Minibinder variants against a bacterial SnoaL-like domain-containing protein

The starting design was a helical minibinder of 67 residues, for which the model found no dependable placement on its target, a bacterial SnoaL-like domain-containing protein. All structures and binding effects described here were predicted by computation, and none was measured.

Target sequence: MPPEDIVAGQLAAYNRRDLEQFLSYYADPVRLCSFPSGEELADLSGPAFRPRYQALFESSPNLRATVSSRITLGDIVIDEELVTGFMGDRTIQAVAIYQVGPDKIERVWFVDRGLAARDQRREEQQ

Starting binder sequence: SEEERKKEEAAQEAMKKVQEMLKRRYGEENFKAVFSGNPSEEARERYELFLPSMKALSELVKKALNQ

Predicted complex (target, then binder):
């Protein structure tokens, strides 16, 4: 299965909030990291991956991610996403970089927003 | 060779798409500060924060295209 089809499959499952189908597209364990630092996000990676997305799907009945731009480069897929209904009625913008193995996503990076993301995180955590 | 030239063109086109995506992610002012390669003092913090992203992404694209 081409890497972009694997990434599209997990997105469709995400938009159905179908946890088991969503997880089926990912390696076990999968590593979710920030970009460019490569720092692993422990609250999303490995054993935390399943419960974090379970909680997201349960709290977000209107969750919808839309991809406005997708770039495929061999086994790398880069998606620019707009997510609505996030944890209630929040809207977030994300850029996700997927490294896709033969049949499963093995690693994901989420691109930091630099200064804006740092300020936004501080505000949201207050 | 023709094959090498086409790979180079594909790489350049992919990098353009990635750069436009990063412009939208970071905002044009932050992107200009990094892309100039010689930031003003006011833009220096943004330059230092974003330069690693640009380098890391360029490396990722190069590796992906060499498969």
């Amino acid at each position: 299965m081409p890497p972009e089809d694997i990434v599209a499959g997990q997105l469709a499952a995400y938009n159905r909030r179908d946890l088991e189908q969503f997880l089926s597209y990912y390696a076990d364990p999968v590593r979710l990291c920030s970009f460019p630092s490569g720092e692993e996000l422990a609250d999303l990676s490995g054993p935390a991956f399943r419960p974090r997305y379970q909680a997201l799907f349960e709290s977000s009945p209107n969750l919808r991610a839309t991809v406005s731009s997708r770039i495929t480069l061999g086994d790398i897929v880069i998606d620019e996403e707009l997510v609505t209904g996030f944890m209630g009625d929040r809207t977030i913008q994300a850029v996700a970089i997927y490294q896709v193995g033969p049949d499963k996503i093995e690693r994901v990076w989420f691109v930091d927003r630099g200064l804006a993301a740092r300020d936004q995180r501080r505000e949201e955590q207050q | 060779s023709e094959e090498e030239r086409k790979k180079e063109e594909a790489a350049q086109e992919a990098m353009k798409k990635v750069q436009e995506m990063l412009k939208r992610r970071y905002g044009e002012e932050n992107f200009k500060a990094v892309f100039s390669g010689n930031p003003s003092e006011e833009a220096r913090e943004r330059y230092e924060l974003f330069l690693p992203s640009m380098k890391a992404l360029s490396e990722l694209v190069k590796k992906a295209l060499n498969q």

Each candidate was made from the running best, initially the starting design, and compared with it.

Candidate 1. M21H replaced Met21 in binder helix 1, whose contacts could not be assigned without a settled pose. By the model, the candidate was less likely to bind. It also lacked a settled pose, so no contact explained the cost of trading a flexible, nonpolar side chain for a polar ring.

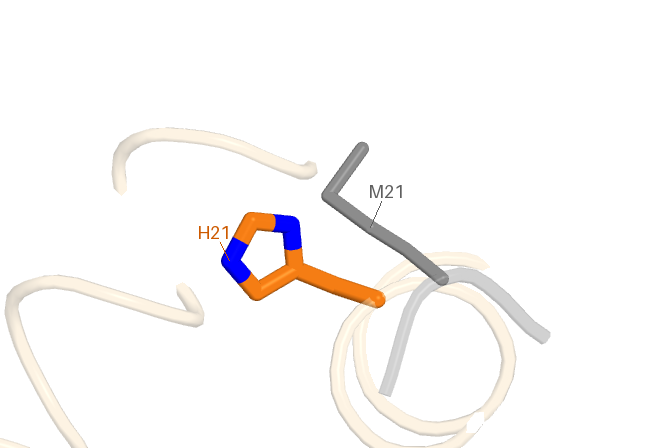
Close-up of M21H, with the old side chain gray and the new one orange; target residues, blue in close-ups, are too distant to appear here. Throughout, dashed lines are the polar contacts of just the one model drawn; some don't hold up in repeat predictions, and the text doesn't count them.

Candidate 2. M21H was paired with S53I, which exchanged a small hydroxyl side chain in binder helix 3 for a branched hydrocarbon. Neither old residue had assignable contacts. The model rated the pair less likely to bind. The binder remained unplaced, and the added isoleucine did not rescue the histidine variant.

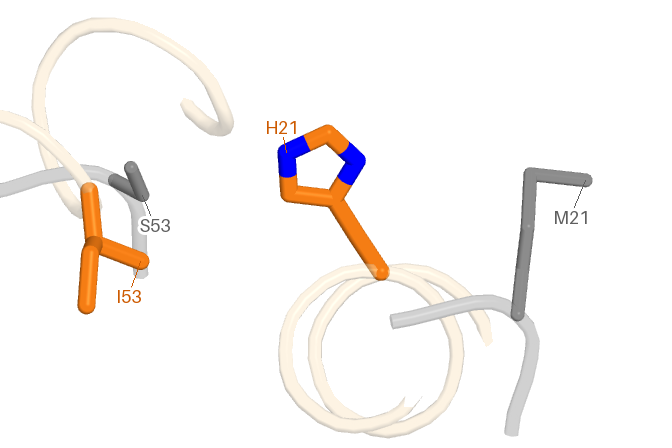
M21H and S53I, with the old binder laid onto the new pose and no target residue near enough to draw.

Candidate 3. R24N put a short, neutral amide in place of Arg24 in binder helix 1, which had no defined partner. Binding became less likely in the model. Lost reach or positive charge may have mattered, but there was no reliable pose in which to check.

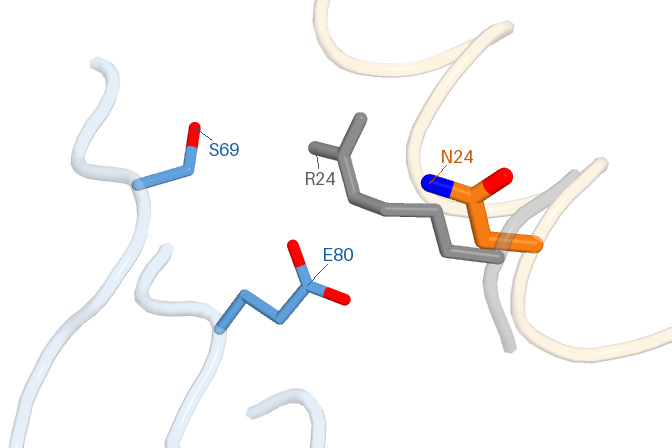
R24N, shown with target Ser69 and Glu80.

Candidate 4. A56M lengthened Ala56 in binder helix 3, another residue without defined contacts. The predicted likelihood of binding was about the same, and the edit was not kept. Met56 could be placed against target Phe35 and Trp109, aromatic partners that suit methionine, but this brought no clear advantage.

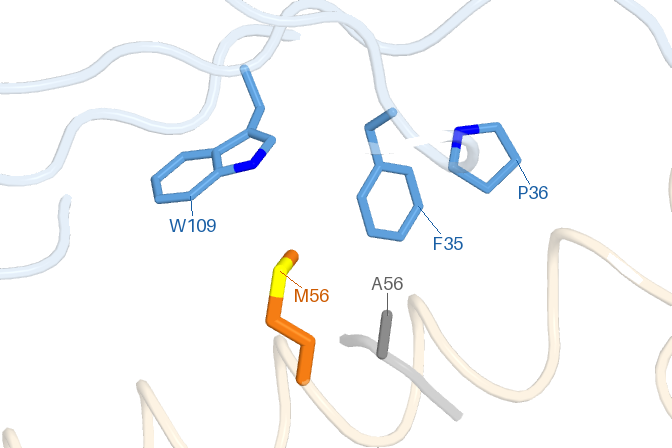
A56M, shown with target Phe35, Pro36 and Trp109.

Candidate 5. Y26K exchanged the aromatic Tyr26 of binder helix 1, its partners undetermined, for a flexible, positive side chain. This candidate was less likely to bind, by the model. Its placement stayed uncertain, leaving open whether the missing ring or the added charge was responsible.

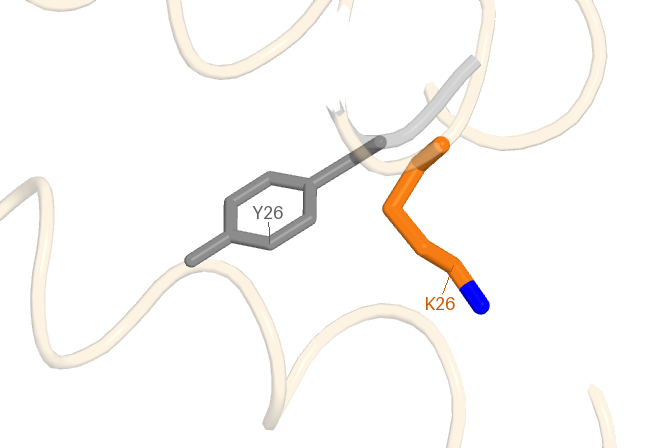
Y26K, with the old binder laid onto the new pose and no target residue within drawing range.

Candidate 6. M21W enlarged Met21 in binder helix 1, while L57V shortened Leu57 in helix 3. Neither had established contacts. Together the edits lowered the modelled likelihood of binding. No trustworthy pose emerged, and their effects could not be separated.

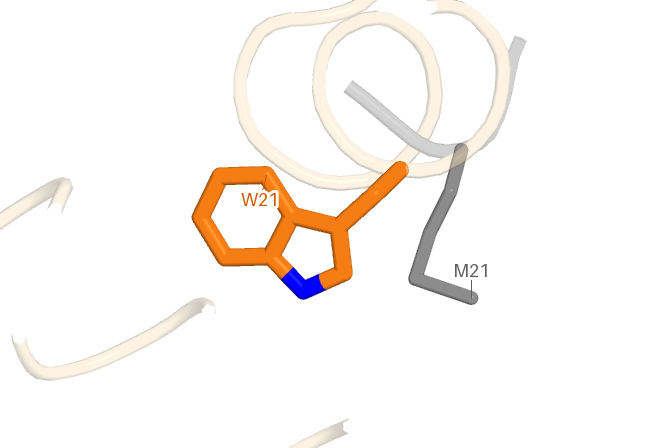
M21W, with the old binder laid onto the new pose and no target residue close enough to show.

Candidate 7. P52E replaced Pro52 in binder helix 3, also without assignable contacts, with glutamate. The model judged this candidate far more likely to bind, and it became the running best. The binder now had a defined pose, with Glu52 against target Pro36. Proline lacks a backbone amide hydrogen and tends to disrupt helices, so a more regular helix 3 may have mattered more than this contact.

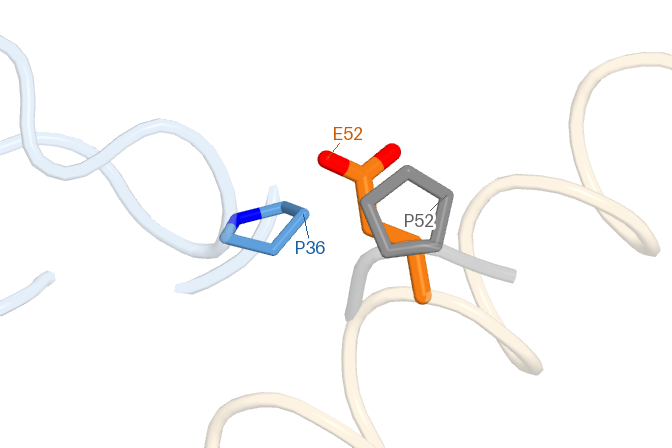
P52E, shown with target Pro36.

Candidate 8. R25Y changed Arg25 in binder helix 1, which lay against target Val95 and Val111 and hydrogen-bonded to the Val111 backbone. The result was more likely to bind, by the model, and the edit was carried forward. Tyr25 kept those interactions, reached target Gln93, Ala94 and Arg113, and hydrogen-bonded to Arg113 through its own backbone. Binder Tyr26 gained a hydrogen bond to the target Asp112 backbone, although binder Leu22, Leu49 and Leu57 lost some packing. The ring probably covered this patch better while removing a positive charge near target Arg113.

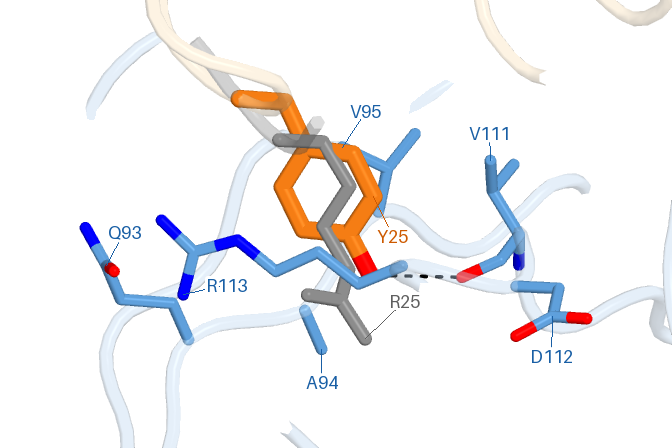
R25Y, shown with target Gln93, Ala94, Val95, Val111, Asp112 and Arg113.

Candidate 9. Y25K put lysine in place of binder Tyr25, which spanned target Gln93, Ala94, Val95, Val111 and Arg113. Predicted binding became less likely, so tyrosine stayed. Lys25 still touched the valines and hydrogen-bonded to the target Gln93 backbone, but its charge sat close to target Arg113. Repulsion and narrower coverage were plausible causes, along with a lost hydrogen bond from binder Glu45 to the target Leu115 backbone.

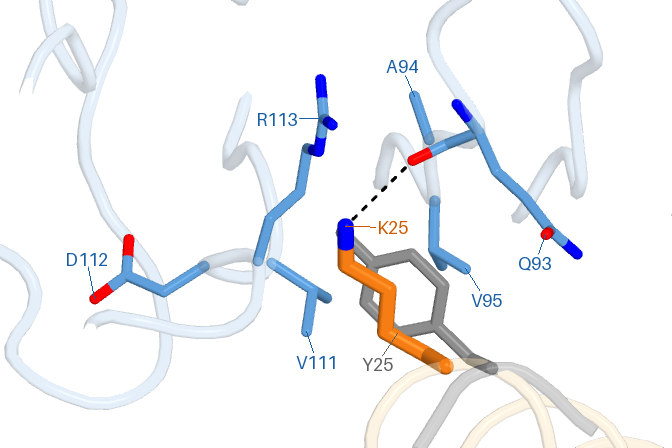
Y25K, shown with target Gln93 to Val95 and Val111 to Arg113.

Candidate 10. E45Y altered Glu45 in binder helix 3, which rested on target Gly114 and Leu115 and hydrogen-bonded to the latter's backbone. The model found it about as likely to bind, and the running best stood. Tyr45 kept the packing without the bond. Binder Glu42 took up bonding to that backbone, while binder Arg46 lost its hold on target Arg113, so gains and losses may have cancelled.

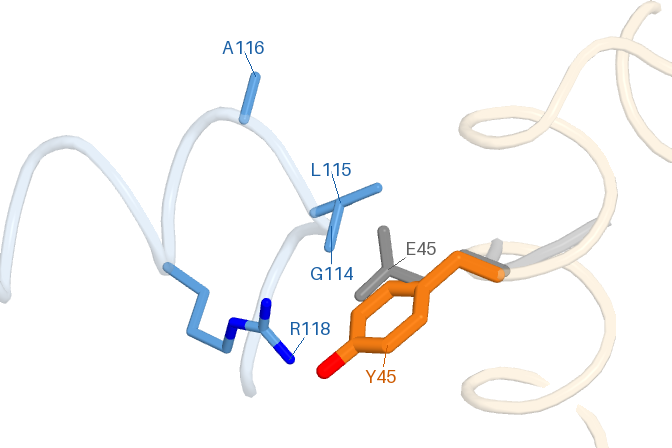
E45Y, shown with target Gly114, Leu115, Ala116 and Arg118.

Candidate 11. L60Y replaced Leu60 in binder helix 3, which sat against target Ile76 and Trp109. The computed chance of binding hardly moved, and leucine was retained. Tyr60 still met Ile76 and gained a hydrogen bond to target Asp75, but no longer touched Trp109. The polar contact perhaps offset packing lost here and at binder Leu57 and Leu65.

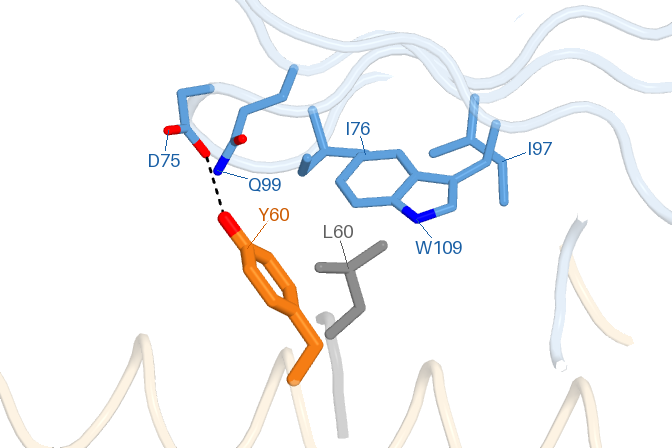
L60Y, shown with target Asp75, Ile76, Ile97, Gln99 and Trp109.

Candidate 12. A14S added a hydroxyl to Ala14 in binder helix 1, which touched target Leu73. By the model, binding was about as likely as before, and the edit was left behind. Ser14 touched the same leucine, suggesting that either small side chain could fit there.

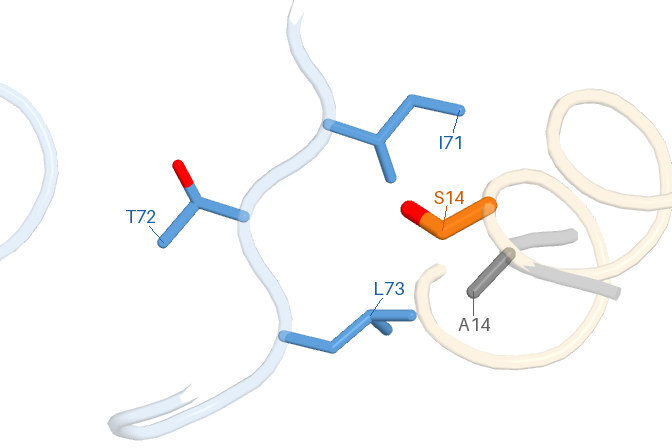
A14S, shown with target Ile71, Thr72 and Leu73.

Candidate 13. K17L removed the charge of Lys17 in binder helix 1, which leaned on target Ile71. This made no clear difference to the predicted likelihood of binding, so lysine remained. Leu17 met the same isoleucine and nothing new. The hydrocarbon stretch of lysine probably supplied similar packing already.

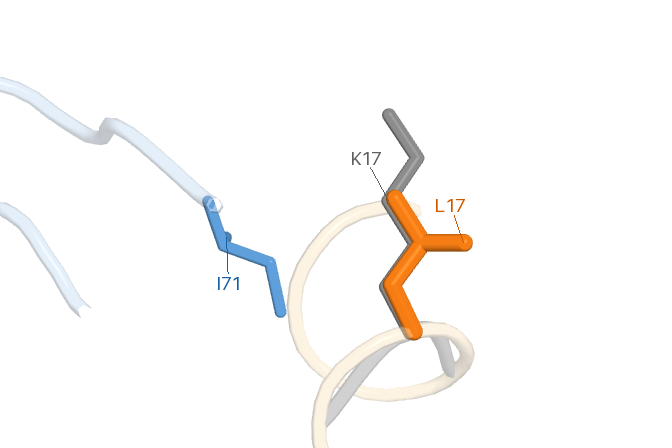
K17L, shown with target Ile71.

Candidate 14. L60R placed arginine where binder Leu60 contacted target Ile76 and Trp109. The candidate was far less likely to bind, by the model, and was set aside. Arg60 kept Ile76 and hydrogen-bonded to target Gln99, but left Trp109, and the pose shifted, parting binder Met21 from target Val95. Tyrosine had also given up Trp109 without a clear penalty, so the likelier problem was a charge on this largely nonpolar patch and the accompanying shift.

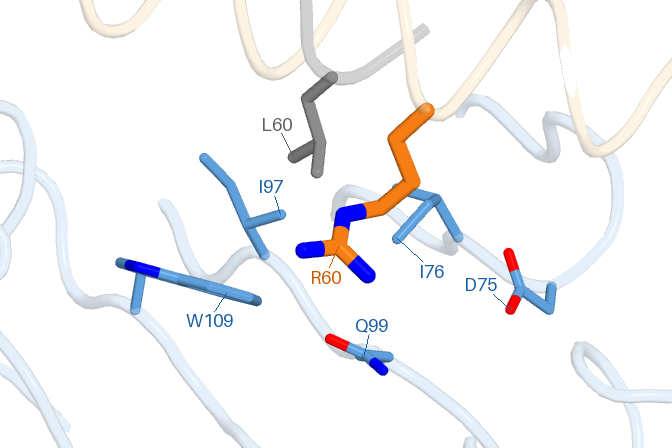
L60R, shown with target Asp75, Ile76, Ile97, Gln99 and Trp109.

Candidate 15. A56L and L57K changed neighbours in binder helix 3. Both old residues touched target Phe35, and Leu57 also reached target Ile97. The modelled likelihood of binding fell sharply, and neither edit was kept. The binder could no longer be placed reliably. A lysine facing these nonpolar residues was a plausible cause, but crowding by Leu56 could not be excluded.

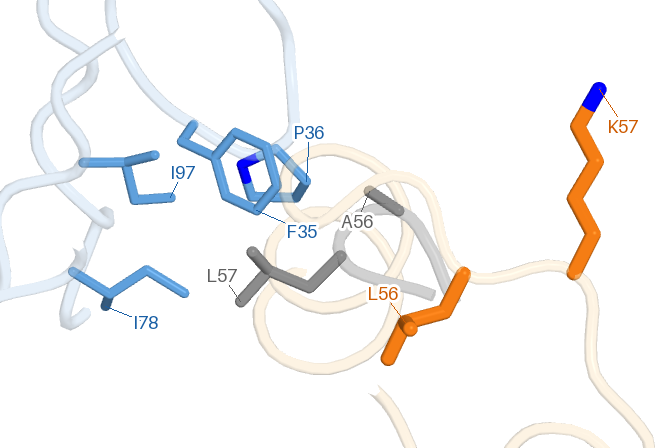
A56L and L57K laid onto the earlier design's pose, with target Phe35, Pro36, Ile78 and Ile97.

Candidate 16. Y25V shortened binder Tyr25, which covered target Gln93 to Val95, Val111 and Arg113. The model scored the variant as less likely to bind, and it was dropped. Val25 reached only Val95 and Arg113 and made no hydrogen bond to the target. It was probably too short to span the patch, and valine is also a relatively poor helix former.

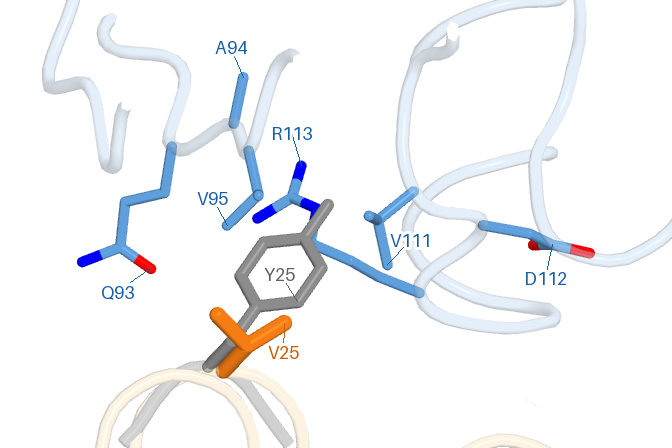
Y25V, shown with target Gln93 to Val95 and Val111 to Arg113.

Candidate 17. Y25L and Y26F replaced both adjacent binder tyrosines. Tyr25 covered the patch around target Val95 and bonded to the target Val111 backbone, while Tyr26 lay along target Val111 to Arg113 and bonded to the Asp112 backbone. The pair was about equally likely to bind in the model, and the tyrosines stayed. Leu25 and Phe26 preserved the packing partners without the hydrogen bonds. This suggested that coverage mattered more than those bonds, though new contacts elsewhere, including binder Arg24 with target Glu80, may have compensated.

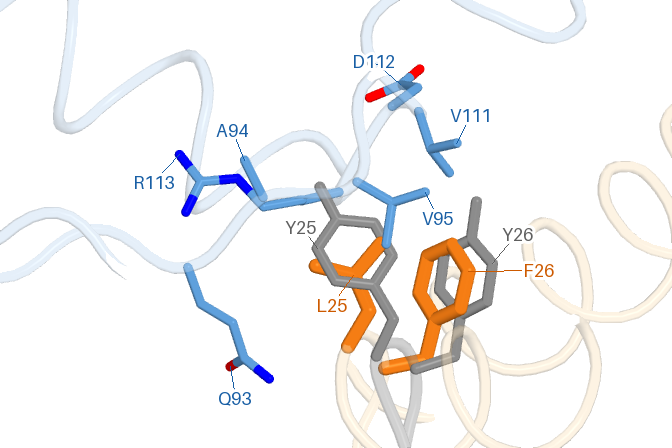
Y25L and Y26F, shown with target Gln93 to Val95 and Val111 to Arg113.

Candidate 18. E42D shortened Glu42 in binder helix 3, which only grazed target Ala116. The predicted chance of binding was essentially unchanged, and the edit was not adopted. Asp42 brushed the same alanine, and with the charge preserved, little was apparently at stake.

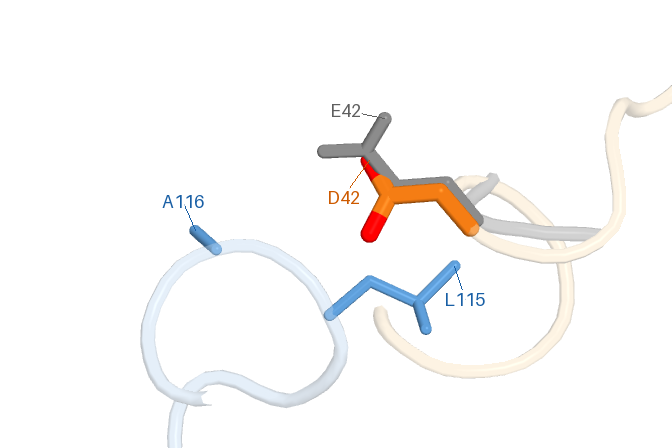
E42D, shown with target Leu115 and Ala116.

Candidate 19. V61L and L65V changed Val61 and Leu65 near the end of binder helix 3, both in contact with target Leu73. By the model, this candidate was more likely to bind, and it became the running best. Both new residues still met Leu73, and Leu61 also reached target Ile76, while binder Ala14 lost touch with Leu73. Leu61 may have filled the nonpolar surface better, but neither edit was tried alone.

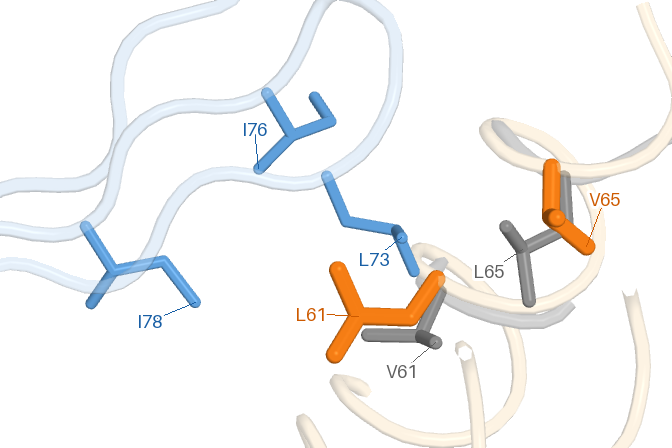
V61L and L65V, shown with target Leu73, Ile76 and Ile78.

The best design overall was candidate 19, carrying R25Y, P52E, V61L and L65V. It had a confidently predicted interface and was far more likely to bind than the starting design, by the model.

Final binder sequence: SEEERKKEEAAQEAMKKVQEMLKRYYGEENFKAVFSGNPSEEARERYELFLESMKALSELLKKAVNQ

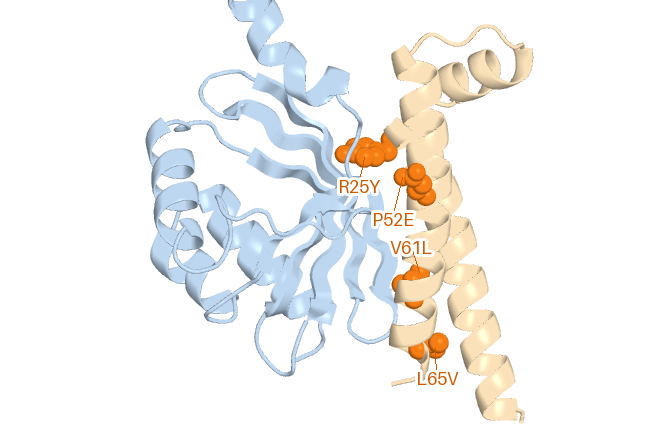
The whole final complex, with the target pale blue, the binder pale orange and side chains that differ from the start as orange spheres.

Against this target, the predictions favored two helices laid over a largely nonpolar surface of strands and adjoining loops. On binder helix 1, they favored a large, uncharged side chain at position 25, spanning target Gln93 to Val95, Val111 and Arg113, with an aromatic neighbour at 26. Two tyrosines served, as did leucine paired with phenylalanine. In the final model, binder Met21 lay among target Ile71, Ile78 and Val95, and binder Arg24 formed a salt bridge with target Glu80. Replacing either had been unfavorable, though this was tried only before the binder had a defined pose.

On binder helix 3, the predictions favored glutamate over proline at 52 and a nonpolar face, with Ala56 and Leu57 on target Phe35, Leu60 on target Ile76 and Trp109, and Leu61 and Val65 on target Leu73. Binder positions 14, 17, 42 and 45 tolerated the replacements tried. The choices to avoid, by the model, were proline at 52, a positive or short side chain at 25, lysine at 26, arginine at 60 and, less certainly, lysine at 57.